The target was a putative pterin-4-alpha-carbinolamine dehydratase from Pseudomonadaceae. Its site comprised a helix bearing acidic side chains, the loop that follows it, and neighbouring strands with exposed hydrophobic residues.

Target sequence: MSDAQPSQVQAAAAEESRVSDEELTTLLEQIPDWNIRVRNGVKQLEKVYGFKDFKQALNFVNAVGGMAEKANHHPALLLEWGQVTVTWWSHEIKGLHPRDFQLASRTDELSK

The starting binder was an antibody Fv: VH: EVQLVESGGGLVQPGGSLRLSCAASGFTSGTKYFHWVRQAPGKGLEWVASIFRDPPYTYYADSVKGRFTISADTSKNTAYLQMNSLRAEDTAVYYCARYGPKKSQGRAFHYWGQGTLVTVSS VL: DIQMTQSPSSLSASVGDRVTITCRASQSIANALAWYQQKPGKAPKLLIYSADKLQSGVPSRFSGSRSGTDFTLTISSLQPEDFATYYCQQHLIFPYTFGQGTKVEIK

The two are predicted to dock like this:
Amino acid sequence: MSDAQPSQVQAAAAEESRVSDEELTTLLEQIPDWNIRVRNGVKQLEKVYGFKDFKQALNFVNAVGGMAEKANHHPALLLEWGQVTVTWWSHEIKGLHPRDFQLASRTDELSK
Amino acid sequence: EVQLVESGGGLVQPGGSLRLSCAASGFTSGTKYFHWVRQAPGKGLEWVASIFRDPPYTYYADSVKGRFTISADTSKNTAYLQMNSLRAEDTAVYYCARYGPKKSQGRAFHYWGQGTLVTVSS
Amino acid sequence: DIQMTQSPSSLSASVGDRVTITCRASQSIANALAWYQQKPGKAPKLLIYSADKLQSGVPSRFSGSRSGTDFTLTISSLQPEDFATYYCQQHLIFPYTFGQGTKVEIK
């Protein structure tokens, strides 16, 4: 029987794909209004956006969703009256990848 | 000169309420984030709450969620901590703190006020 | 939440001694670690941020280093004004958390 288990190979590849500790702080400097939280052992980027009403918040959700679909990389979006929480991370590597920071920055651009 | 001045501390009974203020001066206009850190007598430091600018959004320590509300008045360059349902374990010196002005300085607390004492006892 | 385990809890030292205080994070925090000095009745004062960056106005006898999730504050030659309590704090992930402190006392 082969000794290597697929889960061990996948875990090693995922760790190599995640931003390094040195990269993490450099990338975070570029998006200073975003914060990191950990959910179920996974680092995630999070920011809360405010709007005057639900309709404006909904329009923002749709804009972010459209951008995410084009990028084939998807955030969590929590829509509330006058408020949207956007969370980026990379599901397959259970952590943060440089593209999460790029998409966080693009999310900021959509809010302007 | 950059300065943070806390006020509003005092003696209050368990279950009572108190509102702390942190007035900032010497900062450039538009800096709108504030943090509260507390220290119980003879104990270490505990982060309590943070507020970020436009829109205001907030983070709370689990020990105060649902009881404390952090807010800010940008026109007065002042942050507030509304403390409700106070308990004996909330007795502490409460410090206001802020990040440094440069992105490269990260999110360490470069500025601290001198603190205001809150005592919760019967 | 990220637990910061600081050691020792206290130490006694003489002026001129080299003092080392350690702080361990329960998970990776990159280099996002600050060191504060606090004297009785005073607010904390930032010494080191981002693990090894010296805050403006802090004497060069203070230095910080990192090895993985282990962080060290070193005072190369202890001075009379350095007798205080020292705290580490991670500044990467909410909730921000502090170590329990290290009291440095005169021998």

All structures and binding outcomes reported here were computed rather than measured. Binder residues are prefixed HC (heavy chain) or LC (light chain), and unprefixed residues belong to the target. Numbering is sequential along each chain. Each variant was made from the best design so far, termed the template.

The first variant combined HC P55T, HC Y59H and LC S28D. HC P55 had rested against Y49 and G50, HC Y59 had contacted N35 and hydrogen-bonded to E46, and LC S28 had hydrogen-bonded to D21. Introducing these changes greatly decreased predicted affinity. No reliable complex emerged. An aspartate beside D21 may have been repelled, but the changes were not tested separately.

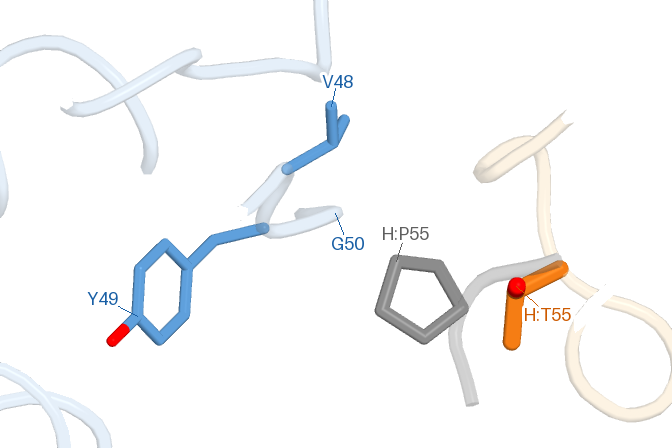
HC P55T is overlaid on the template's pose near V48, Y49 and G50, with the old side chain gray, the new one orange and target residues blue. In every panel, a dashed line is a polar contact in that particular model; only those that persist from model to model count as bonds in the text.

The next variant carried HC Y57P, LC A30W and LC L92F. HC Y57 had touched V48 and bonded to the D33 backbone, while LC A30 had contacted D21 and L24, and LC L92 had contacted L24 and I36. The takeaway was that modelled binding deteriorated sharply. The binder could not be placed with confidence, perhaps because the aromatic rings crowded the helix or proline distorted CDR-H2.

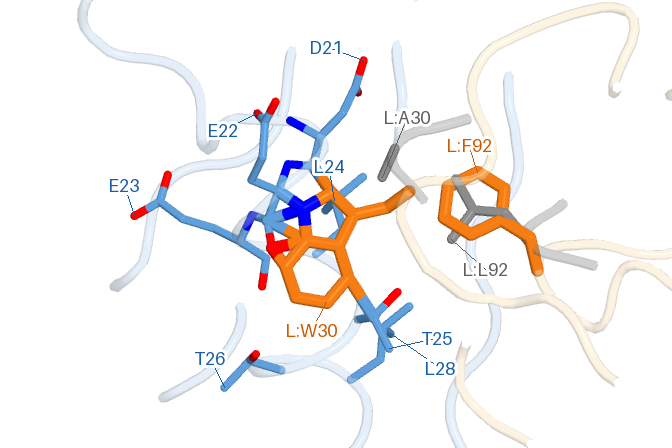
LC A30W and LC L92F are shown beside D21, L24, T25 and L28.

HC S104K replaced a serine that only grazed E29. All told, this variant was predicted to bind about as well as the template, which was retained. The lysine also only grazed E29, suggesting that the opposite charges never paired usefully. Elsewhere, HC F52 gained contact with N35, and HC Y57 moved its hydrogen bond from the D33 backbone to E46.

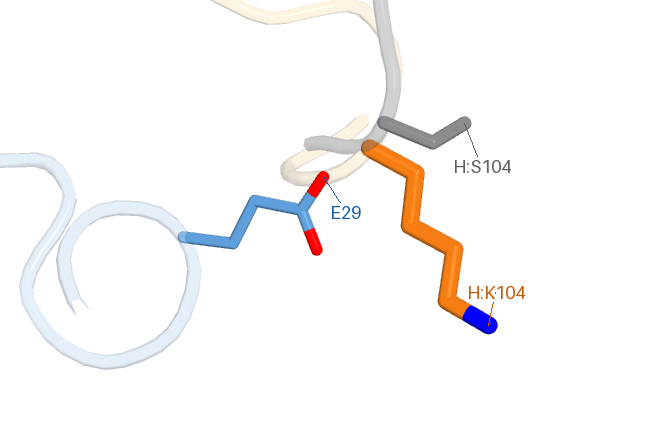
HC S104K is shown with E29.

LC L92M and LC I93F altered adjacent CDR-L3 residues, the former lying against L24 and I36 and the latter against I36, R37 and V38. Introducing the pair decreased computed affinity. No dependable structure was obtained, although both replacements may have fitted this hydrophobic patch poorly.

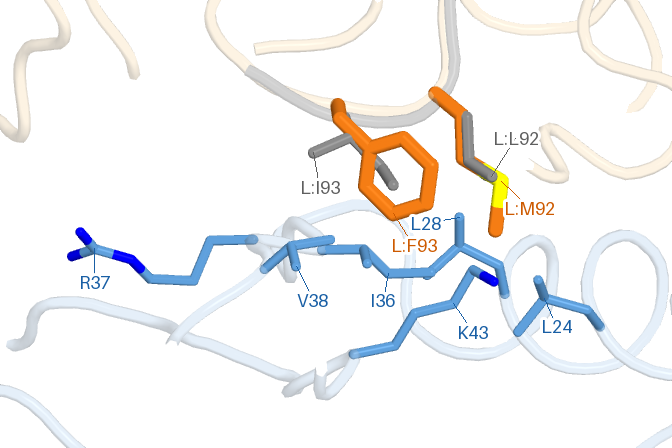
LC L92M and LC I93F are overlaid on the template's pose near L24, I36, R37 and V38.

LC L92M was then made alone, again replacing the leucine against L24 and I36. Here, predicted binding deteriorated. The binding geometry remained uncertain, but methionine was sufficient for a loss, which suggested that leucine's branched shape mattered beyond its hydrophobicity.

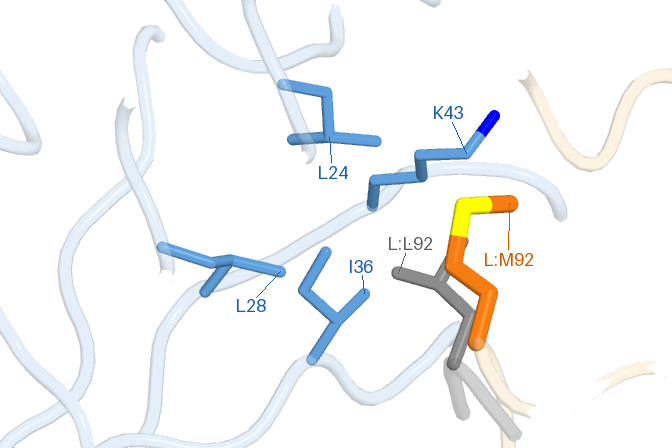
LC L92M is shown with L24, L28, I36 and K43.

HC K103P was paired with LC A32L. The lysine had lain against P32, whereas the alanine had made no consistent contact. Overall, the variant bound more strongly in the model and became the template. HC P103 kept the contact with P32 and LC L32 brushed L28, while HC R107 lost contact with L28 and LC R66 lost its salt bridge to E22. Proline may have stiffened CDR-H3 and leucine may have filled space beside the helix, but neither could be credited alone.

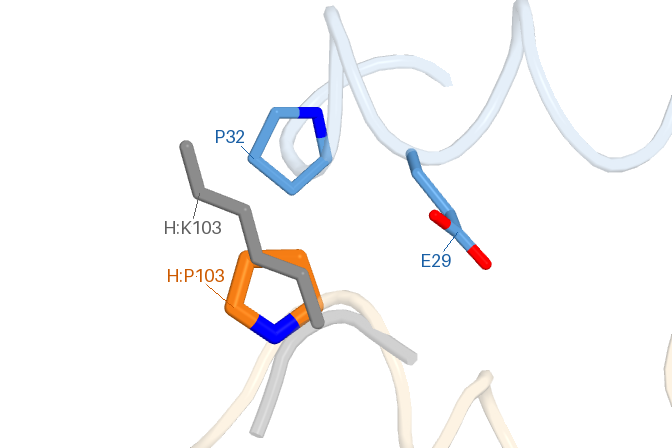
HC K103P is shown with E29 and P32.

HC R53N, HC S104H and HC R107V were made together. HC R53 had lacked a stable contact, HC S104 had skimmed E29, and HC R107 had hydrogen-bonded to the backbone of P32 and W34. Introducing these changes greatly decreased expected affinity, and no credible complex was modelled. Loss of HC R107 was a likely cause, since a valine side chain cannot donate hydrogen bonds to backbone carbonyls, though that change was not isolated.

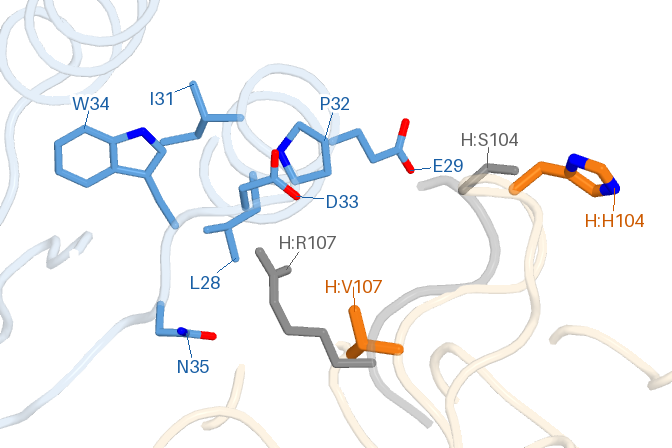
HC R107V and HC S104H are overlaid on the template's pose near E29, P32, W34 and N35.

LC N31Y replaced an asparagine hydrogen-bonded to T25. The result was that predicted binding improved, and the change was carried forward. The tyrosine lay against D21 and E22 and hydrogen-bonded to E22. In addition, HC K32 met D33 and HC R107 bonded to the I31 backbone. Tyrosine probably suited the acidic helix because its ring could cover side-chain carbons while its hydroxyl engaged a carboxylate.

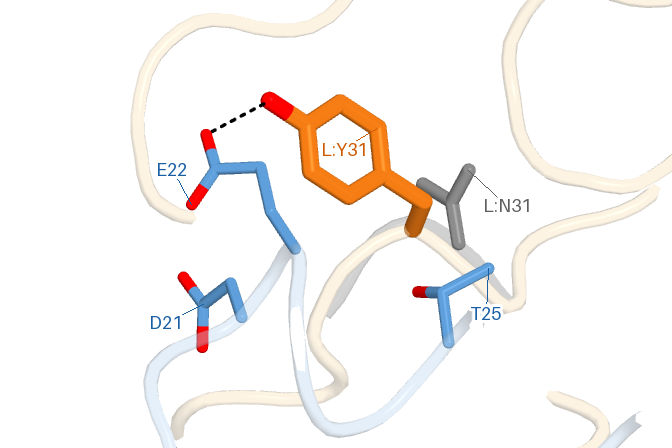
LC N31Y is shown with D21, E22 and T25.

LC L92V shortened the leucine that contacted I36 in this template. All told, the variant was predicted to bind more weakly. Valine scarcely reached L28 and I36, and HC K32 lost contact with D33. Taken with the methionine result, this implied a need for both the reach and the shape of leucine.

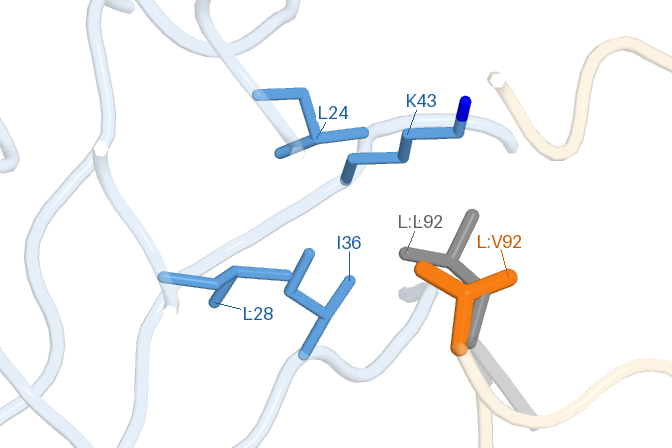
LC L92V is shown with L24, L28, I36 and K43.

HC Y57V replaced a tyrosine that now touched V48 and hydrogen-bonded to N35. Introducing it increased computed affinity, giving a new template. Valine preserved the V48 contact, and HC Y59 took up bonding to N35. Lost were the hydrogen bonds from HC Y33 to D33 and from HC R107 to the I31 backbone, along with the contact of HC P55 with Q83. A compact hydrophobic side chain apparently sufficed against V48 when a neighbour satisfied N35.

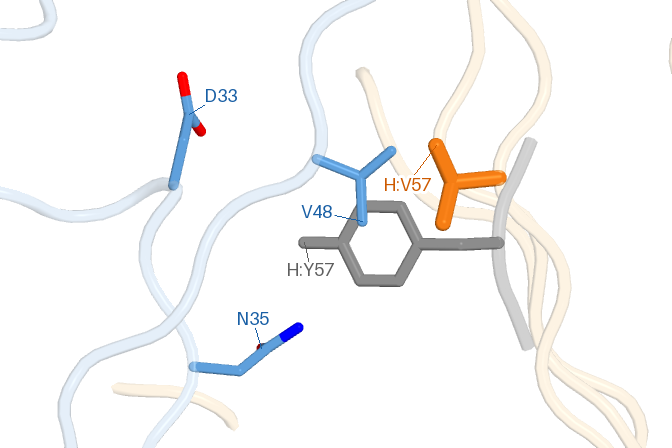
HC Y57V is shown with D33, N35 and V48.

LC Y96A removed a ring with no persistent target contact. In this case modelled binding held roughly steady, and the template stood. Alanine likewise made no steady contact, consistent with a peripheral position. LC F94 gained contact with N35, while HC F52 parted from D33 and HC Y59 lost its bond to N35.

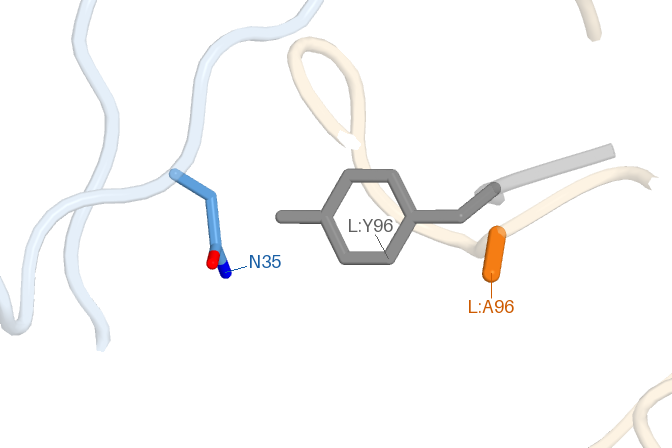
LC Y96A is shown with N35.

HC S104Q and HC R107T replaced the serine at the edge of E29 and the arginine bonded to N35 and the backbone of P32 and W34. Overall, the variant was predicted to bind far more weakly. Its placement on the target was unresolved. Threonine, like valine, was probably too short to replace arginine's bonds to the loop, although HC S104 had again changed alongside it.

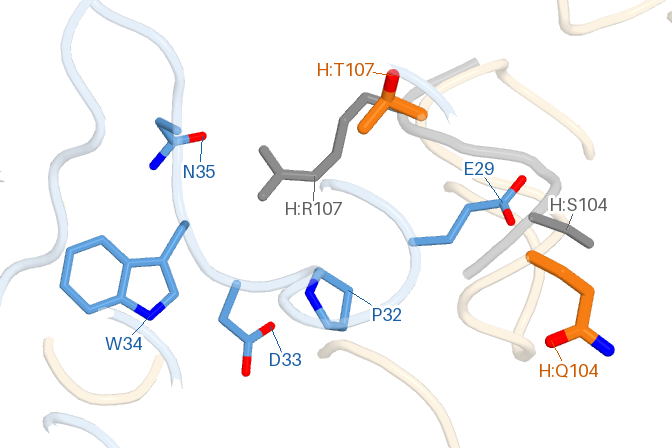
HC R107T and HC S104Q are shown with E29, P32, W34 and N35.

LC I93L exchanged an isoleucine resting on I36 for its isomer. Introducing it increased predicted affinity, and the variant became the template. Leucine also rested on I36, so the contacts did not explain the gain.

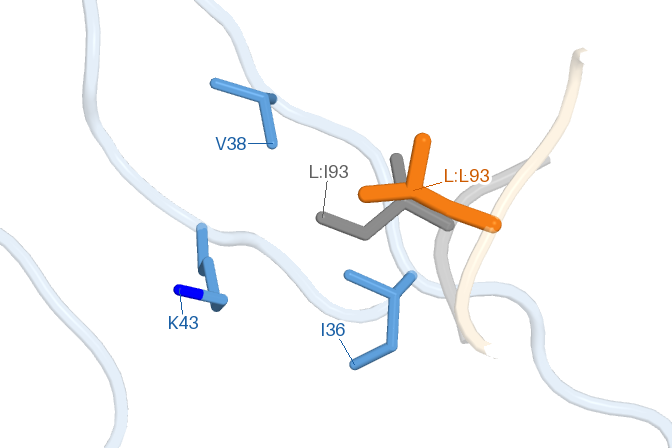
LC I93L is shown with I36, V38 and K43.

LC L32W enlarged a residue that lightly touched T25 and L28. The upshot was that computed binding deteriorated severely. Tryptophan pressed against T25, L28 and E29, while HC P103 lost contact with E29. Despite its broader contact, the indole may have crowded the helix and displaced CDR-H3.

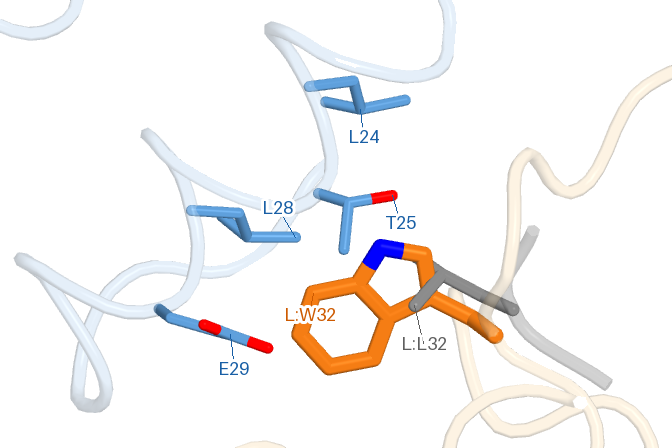
LC L32W is shown with L24, T25, L28 and E29.

HC T58P, LC D52T and LC H91Y changed residues that had no steady contact with the target. All told, the variant bound more strongly in the model and was adopted. The new residues also lacked steady contacts, but HC R107 regained its bond to the I31 backbone and settled against P32, and LC Y31 formed a backbone hydrogen bond with T25. The benefit was presumably indirect, through loop positioning, and could not be assigned to any one change.

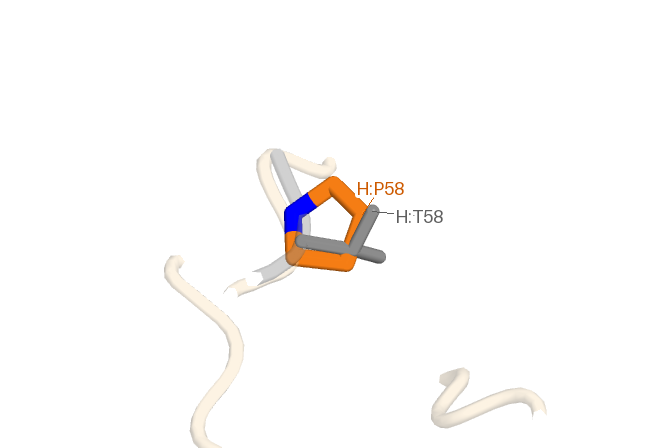
HC T58P is shown with no target residue close enough to be drawn.

This variant was the best overall, with a confidently modelled interface and far better predicted binding than the starting Fv. It carried HC Y57V, HC T58P, HC K103P, LC N31Y, LC A32L, LC D52T, LC H91Y and LC I93L.

Final sequence: VH: EVQLVESGGGLVQPGGSLRLSCAASGFTSGTKYFHWVRQAPGKGLEWVASIFRDPPVPYYADSVKGRFTISADTSKNTAYLQMNSLRAEDTAVYYCARYGPKPSQGRAFHYWGQGTLVTVSS VL: DIQMTQSPSSLSASVGDRVTITCRASQSIAYLLAWYQQKPGKAPKLLIYSATKLQSGVPSRFSGSRSGTDFTLTISSLQPEDFATYYCQQYLLFPYTFGQGTKVEIK

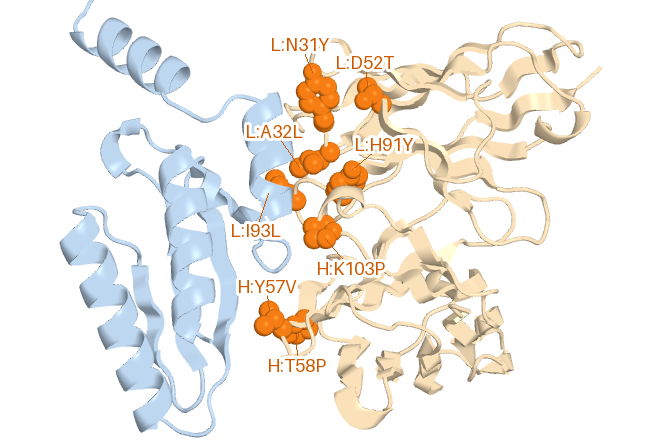
The final complex is shown with the target pale blue, the binder pale orange and side chains that differ from the start as orange spheres.

At the target's loop, the predictions favored a long hydrogen-bond donor, HC R107, reaching N35 and the backbone of I31, P32 and W34. Around it, HC P103 lay against E29 and P32, HC K32 and HC F52 met D33, and HC Y33 and HC Y59 bonded to N35. Along the acidic helix, the favored design offered hydroxyls and positive charges: LC Y31 at D21, E22 and T25, LC S28 and LC R66 at D21, and LC K53 at E29. On the strands, the predictions favored modest aliphatic side chains, with HC P55 and HC V57 against V48 and LC L92 and LC L93 near I36.

They disfavored methionine or valine in place of LC L92 and tryptophan in place of LC L32. On the less certain evidence of combined changes, they also argued against removing HC R107 and against placing an acidic or bulky residue at LC S28 or LC A30, respectively, beside D21.